Q: A tryptophan sits amid the strands of this site on a DUF2845 domain-containing protein from Xanthomonadaceae. The partner is a 91-residue minibinder.

Target sequence: MKNMLLGLGLALAIGSALAGETFRFDRGVVSVGDSVGALVQKAGRQPDRIVTLENSRGAAVGERWEYHLRDKQVNFTTKGGRITEIEEIR

Starting binder: DEVHREREAGPIATDAYLLMAAYILDPSEENKDRLIREGVEIVAGFSEEDRRRFADFASEIGERWLRAGGLDLDEEAVRRFLAELRRAVLS

Modelled complex:
């Protein structure tokens, strides 16, 4: 059935979107919503850099944790000890 | 409310984050003792005010990570590490 094949394709794409932004380390997958502690355990090492994110009044509103990998950089934006955004930069 | 500026984390915050990350990666007694010694070395040149800020920030990070959950380790061990670290750096 052509509609079932389309449904399967949509379900797989929707499944990735419903899981939110993720990044796979060798030790496991890190997702938006995960704790920073879980990020460290999955990454298996400290971040290379921590950047404070400030609003226009100079107040800290979050951090960005940067991992400089061999062929890319992955950044995790955090608020309140939890990941809110994942960004890959090549 | 919205991000306006990005700044590298200050040395106190950076040191606290990295120390906590190092403990989470290896919560053995041997590594705990090493990291507590490193914490004392970190604050050796600090004013009393900055030592207190470091100890307070490390405790806040530790409690935040415990509250967020998802750590594959003994939470009481983390609390003991934080208490020992605070005592050592404020002594």
């Amino acid at each position: 059935m052509k509609n079932m094949l389309l449904g399967l394709g949509l379900a797989l794409a929707i499944g990735s979107a419903l899981a939110g932004e993720t990044f796979r380390f060798d030790r496991g997958v890190v997702s938006v919503g995960d704790s920073v502690g879980a990020l460290v355990q999955k990454a298996g090492r400290q971040p290379d850099r921590i950047v404070t994110l400030e609003n226009s009044r100079g107040a800290a509103v979050g951090e960005r944790w940067e991992y400089h990998l061999r062929d890319k950089q992955v950044n995790f934006t955090t608020k309140g000890g939890r990941i809110t955004e994942i960004e890959e930069i090549r | 409310d919205e991000v306006h500026r990005e700044r590298e984390a200050g040395p106190i915050a950076t040191d606290a984050y990295l120390l906590m990350a190092a403990y989470i990666l290896d919560p053995s007694e041997e590594n705990k003792d090493r990291l507590i010694r490193e914490g004392v070395e970190i604050v050796a040149g600090f004013s009393e005010e900055d030592r207190r800020r470091f100890a307070d920030f490390a405790s806040e990070i530790g409690e935040r990570w415990l509250r967020a959950g998802g750590l594959d380790l003994d939470e009481e061990a983390v609390r003991r590490f934080l208490a020992e670290l605070r005592r050592a750096v404020l002594s």

How do they meet?

A: That tryptophan, target Trp65, touches binder Tyr17 and the binder's own Trp65. The binder's first strand pairs with the target strand around Thr52, while its first and third helices cover the neighbouring surface. Every structure and outcome here is a computed view of the interface, not a laboratory measurement. Each step changes the baseline, meaning the best binder so far.

Q: The first step combines p.Phe46Met, p.Ala68Glu and p.Leu73Phe. Binder Phe46 has no steady contact, Ala68 meets target Ser35 and Arg82, and Leu73 grazes target Gln41. Which way does binding move?

A: Sharply downward in the prediction, with no reliable placement of the binder. The three changes cannot be judged separately.

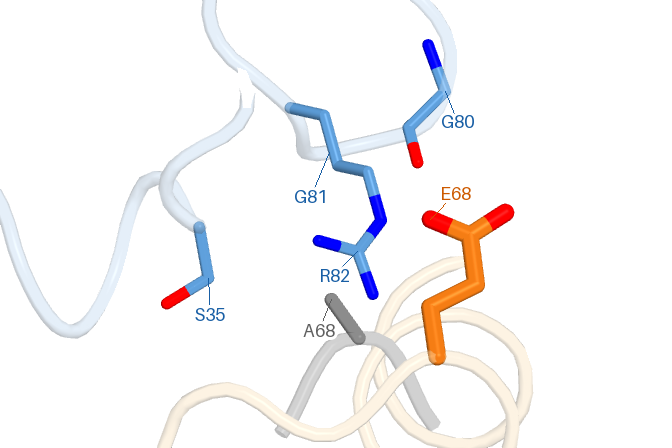
The p.Ala68Glu change is overlaid on the baseline pose, old side chain gray and new orange, with target Ser35, Gly80, Gly81 and Arg82 in blue. Each close-up shows one of several predicted models, with close polar atoms joined by dashes; the description keeps to bonds found in a majority of the models.

Q: Binder Gly69, in the third helix, hydrogen-bonds through its backbone to target Ser35. Would p.Gly69Leu hurt the grip?

A: Yes, predicted binding weakens greatly, and no convincing complex forms. There may be no room for leucine, or the backbone may need glycine's flexibility.

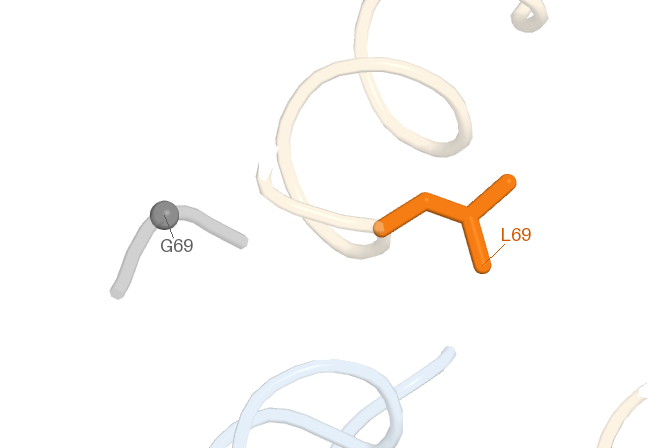
The p.Gly69Leu change is overlaid on the baseline pose.

Q: Binder Thr14, in the first helix, has no steady target contact. Does p.Thr14Arg strengthen the hold?

A: Yes, predicted binding strengthens greatly, and this becomes the baseline. The arginine has no steady partner either, although binder Glu8 now rests against target Arg49. These contacts do not explain so large a gain.

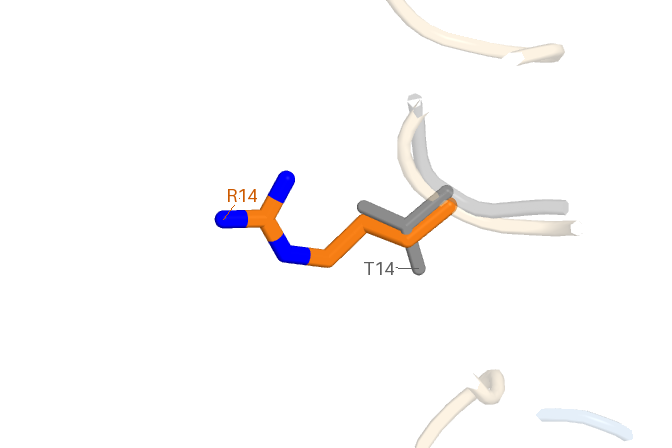
The p.Thr14Arg change is shown close up.

Q: Binder Arg7 pairs backbones with target Thr52 and lies along target Glu54, forming a salt bridge. Keep or toss p.Arg7Asn?

A: Toss; modelled binding is far worse. Asparagine keeps the pairing and hydrogen-bonds to target Glu54, but the salt bridge and packing go, as does binder Glu8's packing against target Arg49. Asparagine is probably too short to cover this strand.

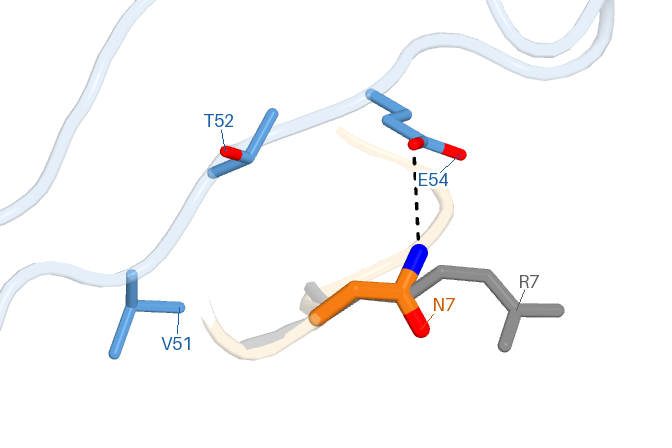
The p.Arg7Asn change appears with target Val51, Thr52 and Glu54.

Q: Binder Leu25 touches target Val40, Gly44 and Arg45, Ala68 meets target Ser35 and Arg82, and Leu71 touches target Gly37. Would you keep or drop p.Leu25Ala with p.Ala68Gln and p.Leu71Ala?

A: Drop it; predicted binding suffers badly, and the binder's position becomes uncertain. Trimming both leucines plausibly removes useful nonpolar surface, though the glutamine may contribute.

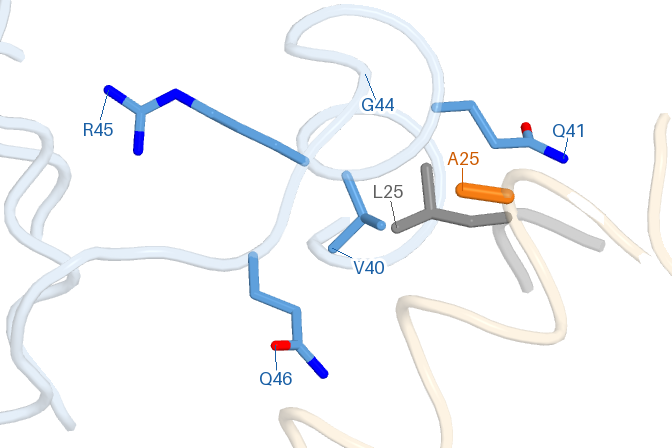
The p.Leu25Ala change is overlaid on the baseline pose near target Val40, Gly44 and Arg45.

Q: Binder Ala9, just past the strand, nestles against target Ile50 and pairs with its backbone. In which direction does p.Ala9Gly take binding?

A: Steeply downward, as computed. Glycine only brushes target Ile50 and Thr52, and the backbone bond is gone. Removing the methyl group probably costs packing and loosens the strand's end.

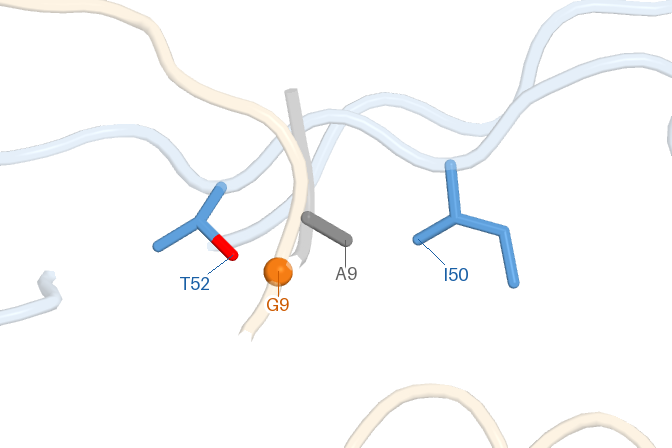
The p.Ala9Gly change appears with target Ile50 and Thr52.

Q: Binder Glu8 forms a salt bridge with target Arg49, while Leu25 and Ala68 sit as before. Would p.Glu8Arg, p.Leu25Val and p.Ala68Leu together hurt the grip?

A: Yes, it is expected to weaken greatly. Valine and leucine preserve the old contacts, and the leucine adds target Gly81. However, binder Arg8 finds no steady partner, and binder His4 loses its backbone pairing with target Glu54. Repulsion from target Arg49 may unsettle the strand, but that change is not isolated.

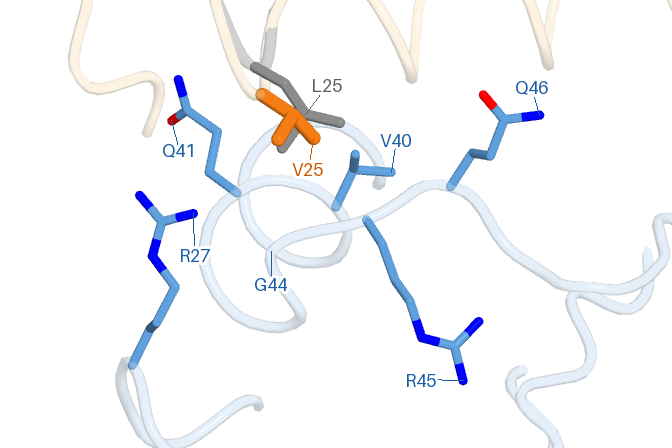
The p.Leu25Val change appears with target Val40, Gly44 and Arg45.

Q: Binder Arg7 engages target Thr52 and Glu54, Ala9 holds target Ile50, and Leu71 touches target Gly37. Does combining p.Arg7Tyr, p.Ala9Arg and p.Leu71Arg strengthen the hold?

A: Yes, predicted binding strengthens, and all three enter the baseline. Tyrosine keeps the backbone pairing, lies against target Thr52 and Glu54, and hydrogen-bonds to the latter. Binder Arg9 merely skims target Thr52, and binder Arg71 has no steady contact.

The pose also shifts, bringing binder Leu18 to target Trp65, Ala21 to target Val36, and Leu25 to target Gly37. The broad tyrosine ring or the new seating may help, but no single change can take the credit.

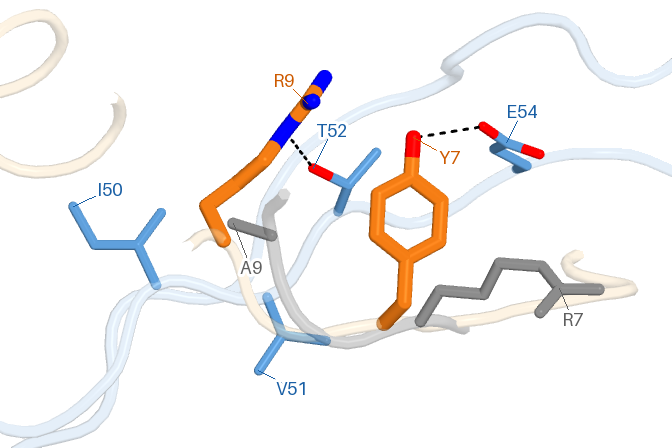
The p.Arg7Tyr and p.Ala9Arg changes appear with target Ile50, Val51, Thr52 and Glu54.

Q: In this pose, binder Arg14 hydrogen-bonds to target Gln46 and the backbone of target Pro47 and Asp48. Keep or toss p.Arg14Leu?

A: Toss; computed binding worsens greatly. Leucine reaches target Ile50, but its side chain cannot make those bonds. This target loop seems to favor a long hydrogen-bond donor, which also fits arginine's advantage over threonine.

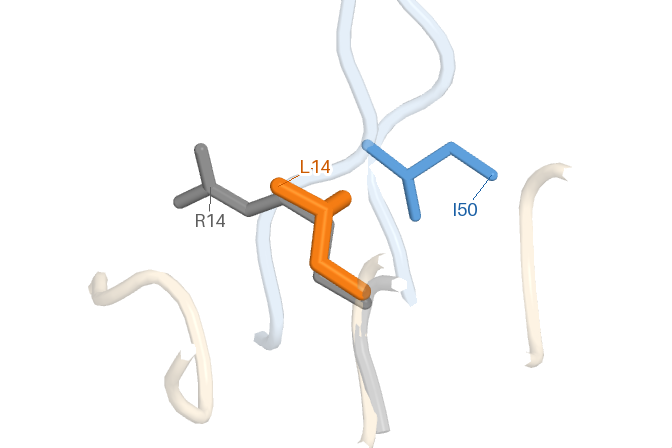
The p.Arg14Leu change appears with target Ile50, the old binder overlaid on the new pose.

Q: Binder Leu25 now rests on target Gly37, Ala38 and Gln41. Would you keep p.Leu25Asp or drop it?

A: Drop it; modelled binding suffers heavily. Aspartate makes no lasting contact, the pose moves, and binder His4 unpairs from target Glu54. A short, charged side chain likely prefers water to this largely nonpolar patch of helix.

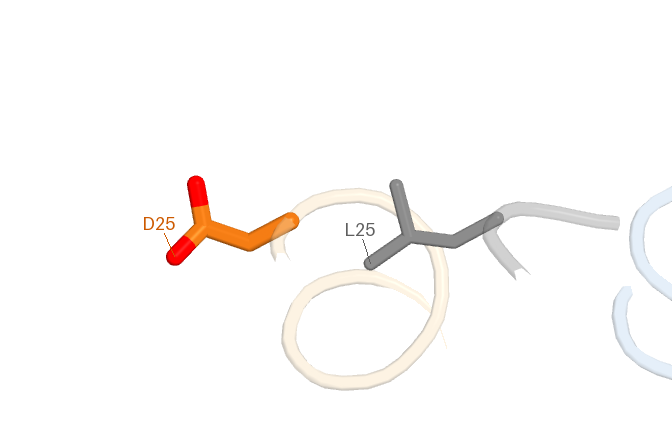
The p.Leu25Asp change is shown with the old binder overlaid on the new pose.

Q: Binder Arg9 skims target Thr52, and Leu25 covers that same patch. Binder Arg64 touches target Ala60 and forms a salt bridge with target Glu63. Which way do p.Arg9Lys, p.Leu25Val and p.Arg64Glu together move binding?

A: Far downward in the prediction, leaving no trustworthy arrangement. Glutamate could repel target Glu63, though the other changes may share the blame.

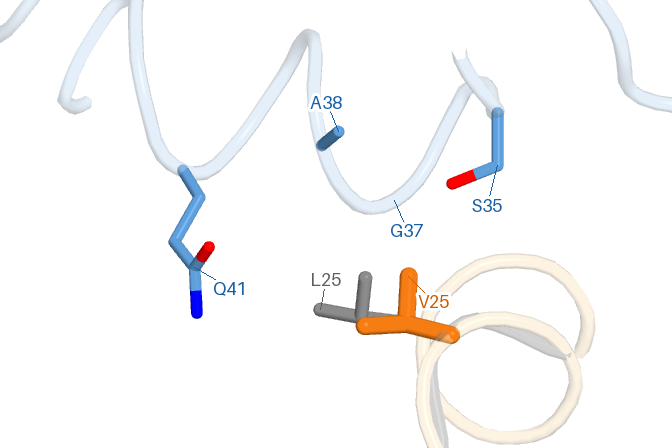
The p.Leu25Val change is overlaid on the baseline pose near target Gly37, Ala38 and Gln41.

Q: Binder Trp65 lies against target Val36, Gly80 and Gly81 and hydrogen-bonds to target Glu63. Would p.Trp65His hurt the grip?

A: Yes, predicted binding weakens severely, with no settled placement. Histidine can donate a hydrogen bond, but its smaller ring probably cannot span the valine and the exposed glycine backbone.

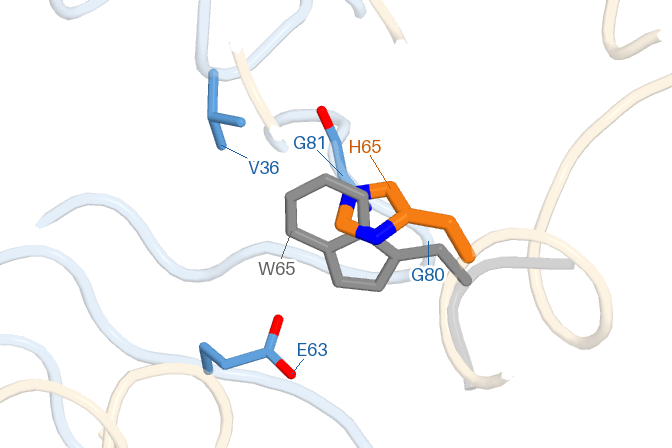
The p.Trp65His change is overlaid on the baseline pose near target Val36, Glu63, Gly80 and Gly81.

Q: Binder Arg9 still only grazes target Thr52. Does p.Arg9Ala strengthen the hold?

A: Yes, modelled binding strengthens, and this becomes the baseline. Returning to alanine restores the packing and backbone bond with target Ile50, while binder Tyr17 gains a hydrogen bond to target Thr52. Binder Glu6 loses touch with target Leu53. Alanine seems small enough to let the backbones meet, without being as loose as glycine.

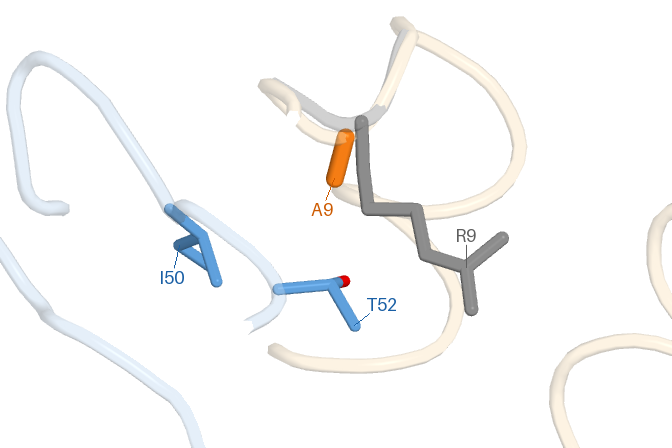
The p.Arg9Ala change appears with target Ile50 and Thr52.

Q: Binder Glu6, in the strand, touches target Val51 and forms a salt bridge with target Arg64. Keep or toss p.Glu6Trp?

A: Toss; expected binding is far worse, and no dependable complex emerges. The bulky ring may crowd the paired strands.

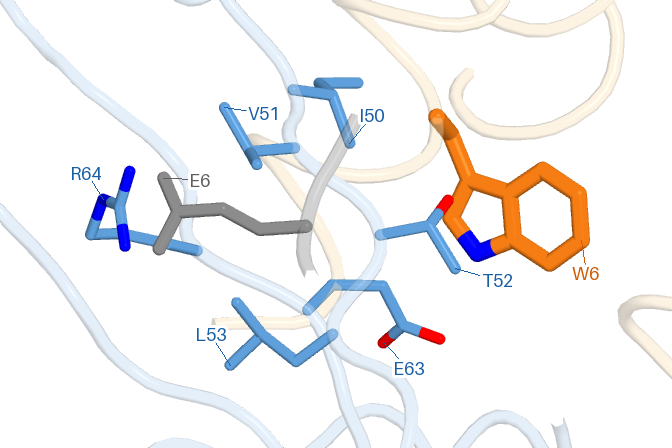
The p.Glu6Trp change is overlaid on the baseline pose near target Val51, Leu53 and Arg64.

Q: Binder Leu18, in the first helix, contacts target Gln46 and Trp65. Would you keep p.Leu18Asn or drop it?

A: Drop it; predicted binding suffers. Asparagine retains target Gln46 but loses the tryptophan, and binder Arg14 lets go of that glutamine. A nonpolar side chain likely suits the aromatic ring better.

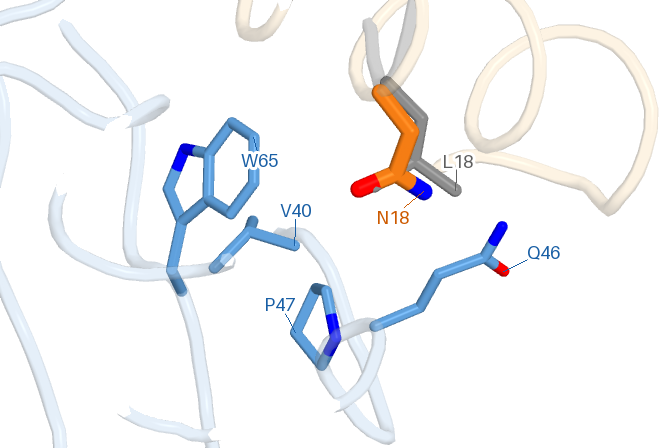
The p.Leu18Asn change appears with target Val40, Gln46, Pro47 and Trp65.

Q: With binder Glu6 still meeting target Val51 and Arg64, which way does p.Glu6Val move binding?

A: Neither way appreciably, as computed, so the baseline keeps glutamate. Valine gives up the salt bridge but touches target Val51 and Leu53. Nonpolar packing may offset the loss, suggesting that tryptophan's problem is size more than missing charge.

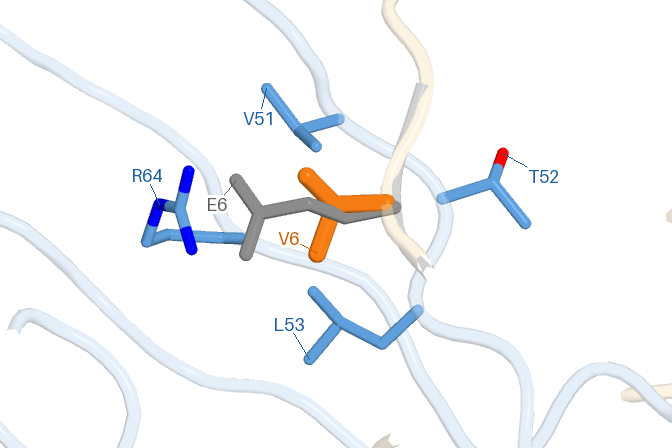
The p.Glu6Val change appears with target Val51, Thr52, Leu53 and Arg64.

Q: Binder Glu6 keeps those partners, Leu25 touches target Gly37 and Ala38, and Ala68 now meets target Lys79. Would p.Glu6Val, p.Leu25Ala and p.Ala68Glu together hurt the grip?

A: Yes, predicted binding weakens greatly, and the binder cannot be placed with confidence. Since the valine is tolerated alone, suspicion falls on the other two changes, separately or together.

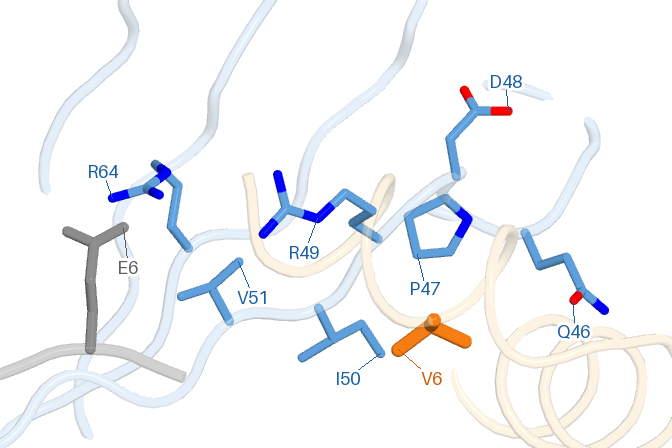
The p.Glu6Val change is overlaid on the baseline pose near target Arg49, Ile50, Val51 and Arg64.

Q: Which design comes out best overall?

A: The one carrying p.Arg7Tyr, p.Thr14Arg and p.Leu71Arg. It is predicted to bind far better than the start, and its interface is modelled with confidence.

Its sequence: DEVHREYEAGPIARDAYLLMAAYILDPSEENKDRLIREGVEIVAGFSEEDRRRFADFASEIGERWLRAGGRDLDEEAVRRFLAELRRAVLS

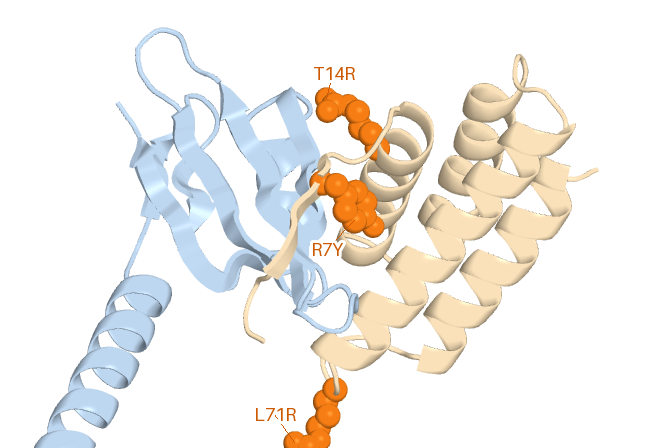
The whole complex shows the target in pale blue and the binder in pale orange, with side chains that differ from the start as orange spheres.

Q: What does this target want from a binder?

A: The predictions favor a binder strand paired with the backbone of target Ile50, Thr52 and Glu54. Binder position 7 suits a side chain large enough to lie along target Glu54, such as tyrosine or arginine, and position 9 suits alanine. Binder Glu8 complements target Arg49, while position 6 accepts glutamate or valine.

On the binder's helices, they favor Arg14 for hydrogen bonds to the target's Gln46 loop, Leu18 against target Trp65, and Leu25 against target Gly37 and Ala38. Binder Trp65 supplies a broad ring over target Val36, Gly80 and Gly81. Binder Tyr17 and Arg64 both engage target Glu63, though neither is changed alone.

In the binder, the predictions disfavor tryptophan at 6, asparagine at 7 or 18, glycine or arginine at 9, leucine at 14 or in place of Gly69, aspartate at 25, and the smaller histidine ring at 65.